Q: The target is a DUF4065 domain-containing protein from Mycobacteriales, possibly just one domain of it, with this sequence: MASVHDVAAYLVDKFGVLGTMKLEKLAYYSQAWWVARNSVPLFPEHLEAWRMGPVCPELYVCHRRQNFVDSWAWGDVDALTSVEKQHIDAIADVYGAYSGFRLGDMTHQERPWNIAMAKGQNSTIEIEDMRSFFRERDTAGA

The starting design is a 68-residue minibinder: MTAEEEFRRMFGDNPRLTRAFYSFVRFFPELAGALIARLRLSPDATLEELENIAEAVVASSEDPDAWR

How does it sit?

A: Every structure and binding outcome here is computed, not measured. The binder's second and fourth helices meet the target around Phe101. Binder Phe27, Phe28 and Glu30 gather at target Arg51, while Trp67 in the binder's tail nestles among target Thr20, Met21, Glu24, Trp50, Val55, Tyr60 and His63.

Q: What does E62Y do? Glu62, in a binder loop, only grazes target Arg65.

A: The mutant is predicted to bind more weakly. Tyr62 hydrogen-bonds to Arg65 through its backbone, but binder Phe27 loses its packing against target Arg51, and binder Glu55 against target Phe101. Those losses may outweigh the gain.

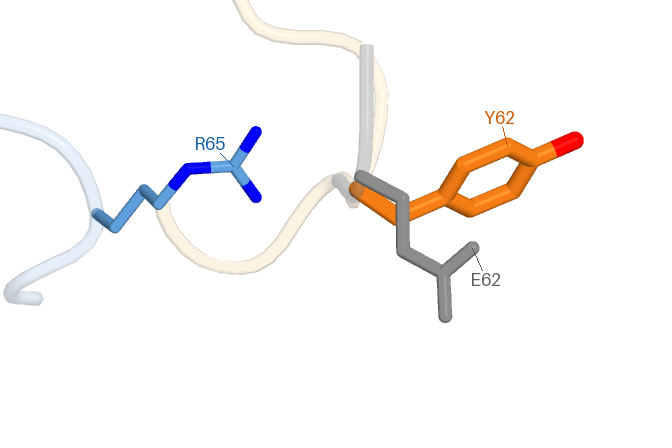
E62Y beside target Arg65, with the old side chain gray, the new one orange and target residues blue. In every panel, a dashed line is a polar contact in that particular model; some don't hold up in repeat predictions, and the text doesn't count them.

Q: And F28E/A66Y/R68M? Binder loop residue Phe28 rests against target Arg51 and Met52. In the tail, Ala66 and Arg68 make backbone hydrogen bonds to Arg51, and Arg68 also reaches target Trp50, Gln121 and Asn122.

A: Computed binding goes down sharply, and no reliable complex emerges. Putting a charge on a hydrophobic contact could be costly, but the mutations cannot be separated.

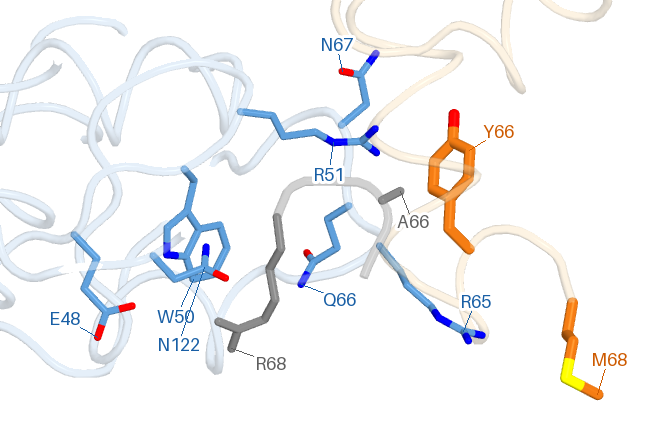
R68M and A66Y, overlaid on the earlier pose, near target Trp50, Arg51 and Asn122.

Q: What about E6Q/F27Y/V58I? Glu6 in the binder's first helix has no lasting contact. Phe27 in the second touches target Arg51, His108 and Trp113, and Val58 in the fourth touches target Met21.

A: This is predicted to improve binding and becomes the working design. Tyr27 keeps the backbone hydrogen bond to Arg51 and the His108 contact, Ile58 stays against Met21, and Gln6 remains unengaged. No new contact explains the gain.

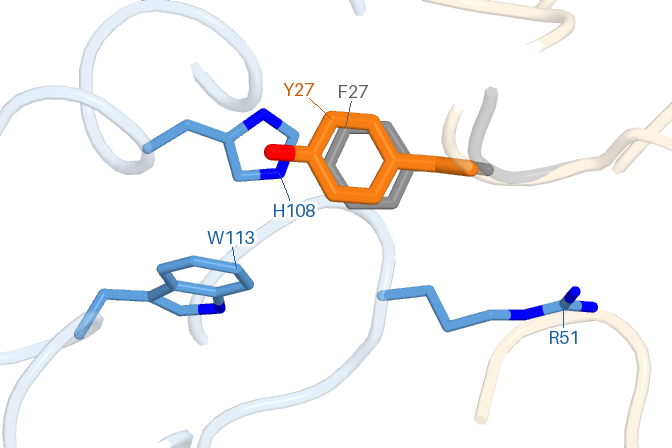
F27Y with target Arg51, His108 and Trp113.

Q: How does E30D/A59N/R68L fare? Glu30 in the binder's third helix forms a salt bridge with target Arg51, Ala59 in the fourth meets target Asn67, and Arg68 lies against target Trp50 and Asn122.

A: It is predicted to be deleterious. Asp30 keeps the salt bridge and Asn59 adds a hydrogen bond to Asn67, but Leu68 no longer reaches Asn122. That loss, or the shorter acid, may contribute.

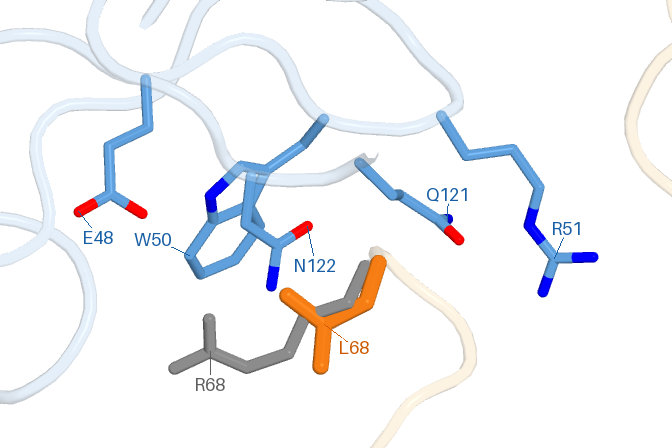
R68L near target Trp50, Arg51, Gln121 and Asn122.

Q: And Y27H/I58V/A59N, where these binder residues touch target His108, Met21 and Asn67, respectively?

A: The mutant is predicted to be neutral, so the working design stays. His27 and Asn59 gain hydrogen bonds to His108 and Asn67, Val58 meets target Met52, and binder Arg68 loses its backbone bond to target Arg51. Gains and losses may cancel.

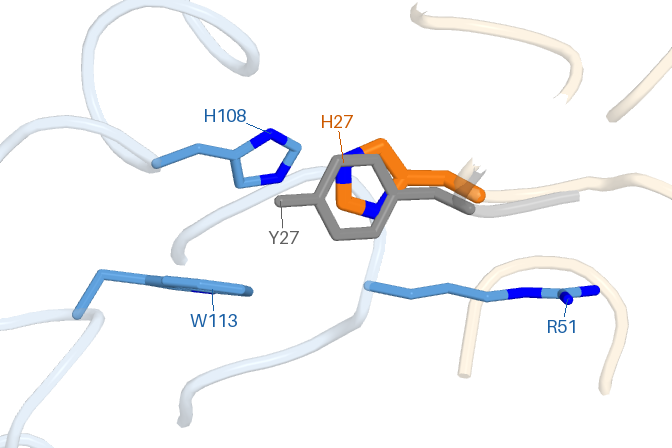
Y27H alongside target Arg51, His108 and Trp113.

Q: Glu51 in the binder's fourth helix hydrogen-bonds to target Ser99 and leans on Phe101. What happens with E51Q?

A: Computed binding goes down. Gln51 keeps both interactions, so contacts do not explain the drop. The negative charge itself may matter, since glutamine has nearly the same shape.

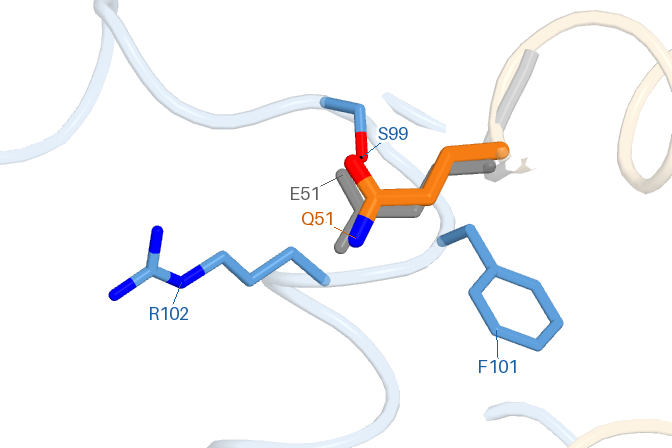
E51Q near target Ser99, Phe101 and Arg102.

Q: What about R68W? The binder's terminal arginine touches target Trp50 and Asn122, and its backbone bonds to target Arg51 and Gln121.

A: Predicted binding is about unchanged, and Arg68 stays. Trp68 keeps the Arg51 bond and gains one to Asn122, while giving up Trp50 and Gln121. The positive charge appears dispensable here.

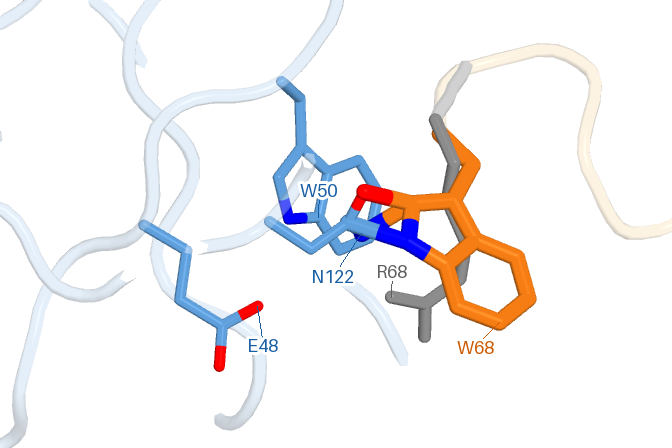
R68W with target Glu48, Trp50 and Asn122.

Q: And R19K/F24L/E30Q? In the binder's second helix, Arg19 sits near the like-charged target Arg102 and Phe24 contacts target Phe101. Glu30 pairs with target Arg51.

A: These mutations are predicted to impair binding. Lys19 forms a salt bridge with target Asp105 and meets Phe101 and His108, but Leu24 and Gln30 disengage. Binder Ser23 and Tyr27 lose contacts too, suggesting that the helix shifts without its aromatic and acidic anchors.

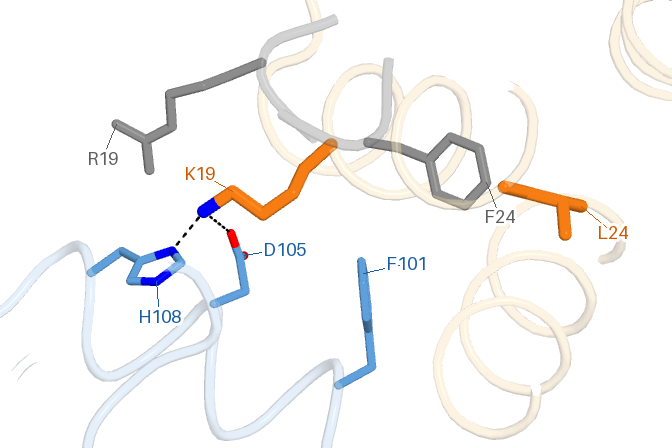
R19K and F24L near target Phe101, Asp105 and His108, with the old binder overlaid on the new pose.

Q: Asn52, in the binder's fourth helix, just brushes target Ser99. What does N52L do?

A: It is predicted to bind more tightly and joins the working design. Leu52 still only skims Ser99, and binder Arg68 loses its backbone bond to target Arg51, so contacts offer no explanation. Leucine favors helices more than asparagine does and may steady this one.

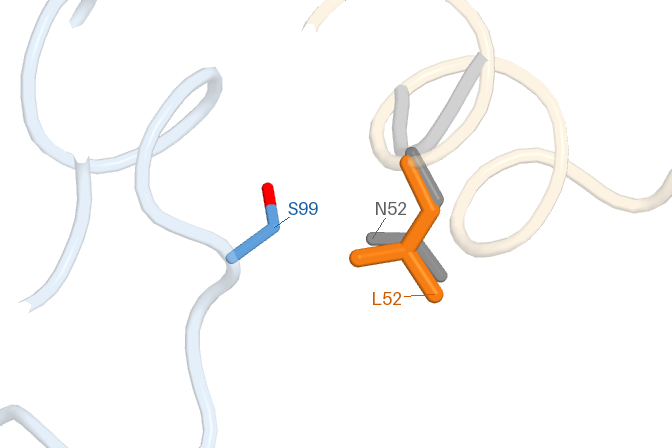
N52L beside target Ser99.

Q: What about E51L, at the binder glutamate that meets target Ser99 and Phe101?

A: It is predicted to be strongly deleterious. Leu51 still touches Phe101 but loses the Ser99 hydrogen bond, and binder Ala54 leaves Phe101. New backbone bonds to target Gln66 and Arg51 do not compensate. Together with E51Q, this suggests that both charge and hydrogen bonding count.

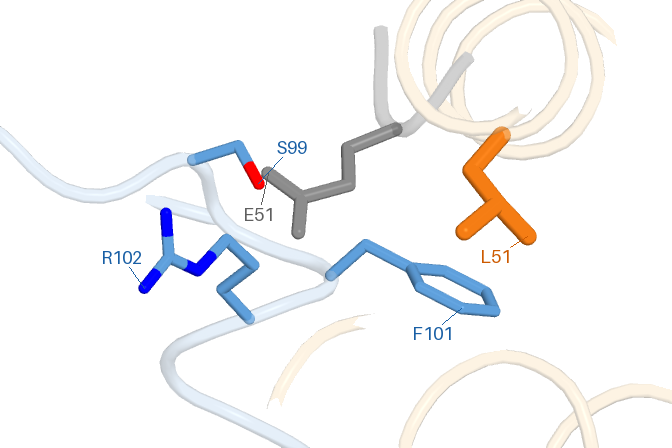
E51L near target Ser99, Phe101 and Arg102.

Q: And F24M/F28K/E55Q? Binder Phe24 touches target Phe101, and Phe28 touches target Arg51 and Met52. Glu55, in the binder's fourth helix, lies against target Met21 and hydrogen-bonds to the backbone of Gly100 and Phe101.

A: Computed binding falls steeply, with no trustworthy placement of the binder. Lys28 might repel Arg51, and glutamine should accept backbone hydrogen bonds less well than glutamate, but neither effect is isolated.

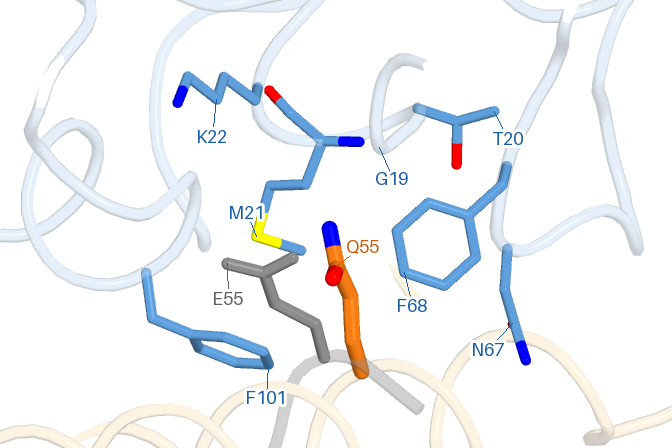
E55Q near target Thr20, Met21 and Phe101.

Q: How about F28Y/L52Y/S61E? Binder Phe28 rests on target Arg51 and Met52, Leu52 skims target Ser99, and loop residue Ser61 has no regular partner.

A: The mutant is predicted to bind more weakly. Tyr28 preserves the old contacts, Tyr52 reaches target Phe68, and Glu61 grazes target Arg65. These contacts do not account for the decline.

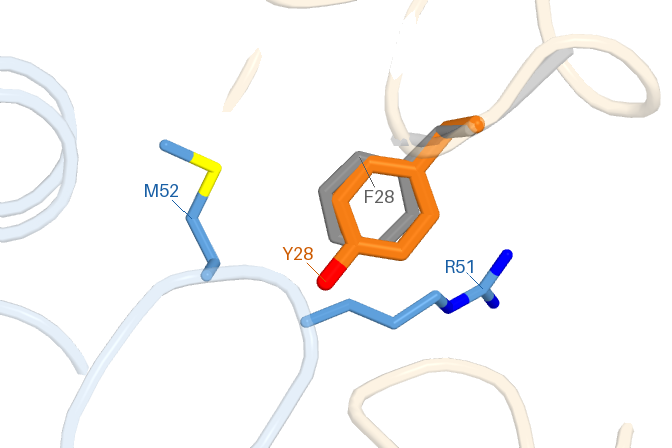
F28Y with target Arg51 and Met52.

Q: What does A59Y/S60T/A66L do? Binder Ala59 touches target Asn67, neighboring Ser60 makes no consistent contact, and Ala66 bonds to target Arg51 through its backbone.

A: It is predicted to impair binding severely, and the binder's position becomes uncertain. Large side chains replacing the alanines may crowd the interface, though the cause is unresolved.

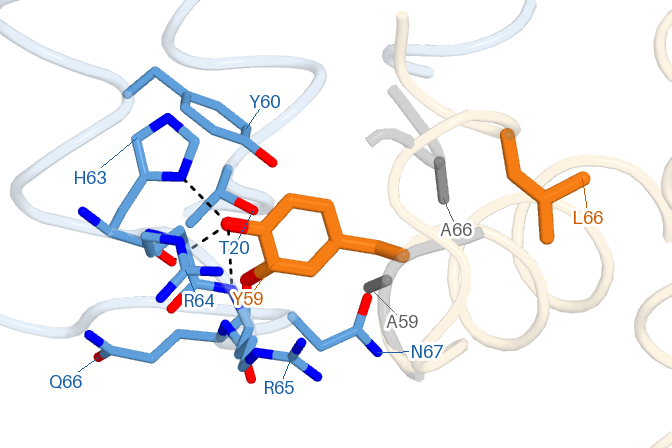
A59Y and A66L near target Tyr60, His63, Arg65 and Asn67.

Q: And A20I/E55H/S61G? Ala20 in the binder's second helix lightly touches target Phe101, Glu55 bonds to the target backbone at Gly100 and Phe101, and Ser61 has no stable contact.

A: The mutant is predicted to bind much more weakly, without a dependable bound structure. Histidine probably cannot reproduce the glutamate's hydrogen bonds, although the other mutations may contribute.

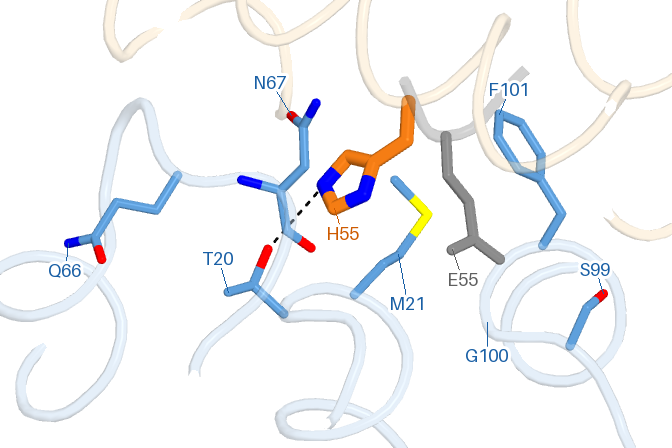
E55H near target Met21, Gly100 and Phe101.

Q: What about S23I/E51R/A54L? Ser23 in the binder's second helix hydrogen-bonds to target Asp105. In the fourth, Glu51 bonds to target Ser99, and both it and Ala54 touch target Phe101.

A: Computed binding drops heavily, and no credible arrangement is found. Reversing the charge at binder position 51 is a plausible cause given the earlier mutants there, and Leu54 might crowd Phe101.

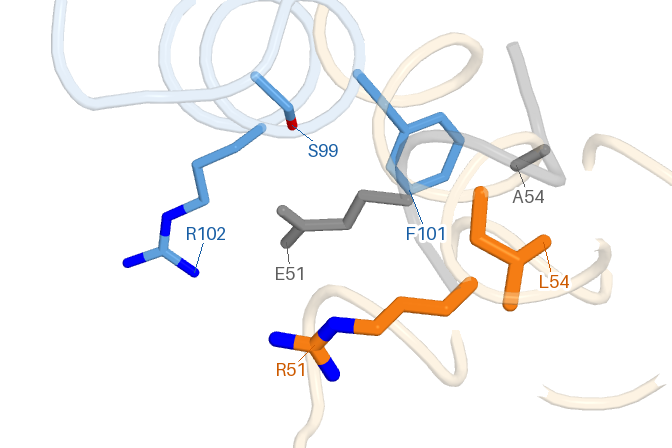
E51R and A54L, overlaid on the earlier pose, near target Ser99, Phe101 and Arg102.

Q: In the working design, Tyr27 lies against target Arg51, His108 and Trp113. What does Y27K do?

A: It is predicted to be highly deleterious, even though Lys27 gains a salt bridge to target Asp105 and a hydrogen bond to His108. It no longer lies against Arg51 or Trp113. The site probably prefers a ring, as in Phe, Tyr or His, to a flexible positive chain beside Arg51.

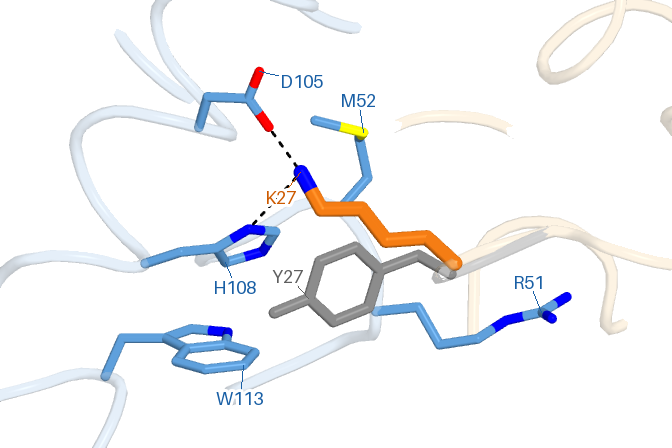
Y27K among target Arg51, Met52, Asp105, His108 and Trp113.

Q: And S23V, at the binder serine that hydrogen-bonds to target Asp105?

A: This is predicted to be beneficial and is carried forward. Val23 gives up the hydrogen bond but fits against target Met52, Phe101 and Asp105, while binder Tyr27 loses touch with target Trp113. Filling this partly hydrophobic space seems worth more than the serine's bond.

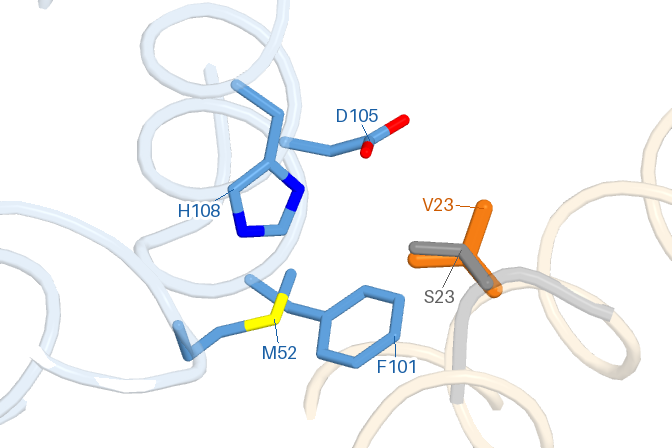
S23V with target Met52, Phe101, Asp105 and His108.

Q: Which design comes out best overall?

A: The one carrying E6Q/S23V/F27Y/N52L/V58I, which is predicted to bind far more tightly than the start, with a confidently modelled interface: MTAEEQFRRMFGDNPRLTRAFYVFVRYFPELAGALIARLRLSPDATLEELELIAEAVIASSEDPDAWR

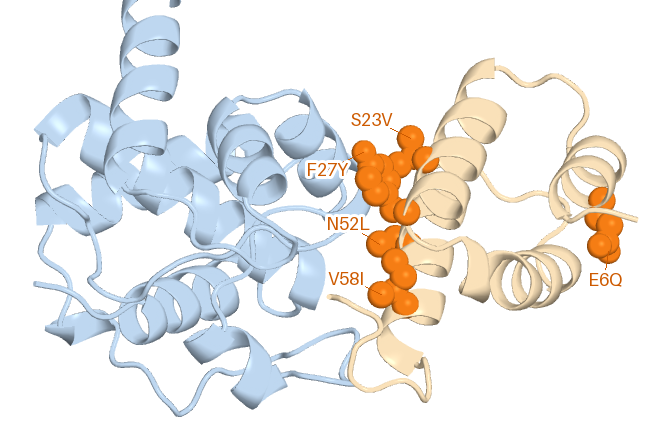
The whole final complex, with the target pale blue, the binder pale orange and side chains that differ from the start as orange spheres.

Q: What does this target want from a binder?

A: The predictions favor hydrophobic cover for target Phe101 and Met52, supplied by binder Val23, Phe24, Phe28 and Ala54. They favor a ring at binder position 27, between target Arg51 and His108, and glutamate at 51, facing target Ser99. Leucine suits position 52, perhaps by supporting the helix.

The best design also keeps binder Glu55 against the target backbone and Glu30 paired with target Arg51, though these are only mutated alongside other residues. Binder Arg19 pairs with target Asp105. Binder Trp67 stays embedded in the target but is never varied, while position 68 tolerates tryptophan.

The predictions argue against removing the charge at binder position 51, lysine at 27 and tyrosine at 62. More tentatively, they discourage charges at 28, replacing Glu55, and bulky residues at 54, 59 and 66. An added hydrogen bond or salt bridge is no guarantee of tighter predicted binding, especially when it costs existing packing.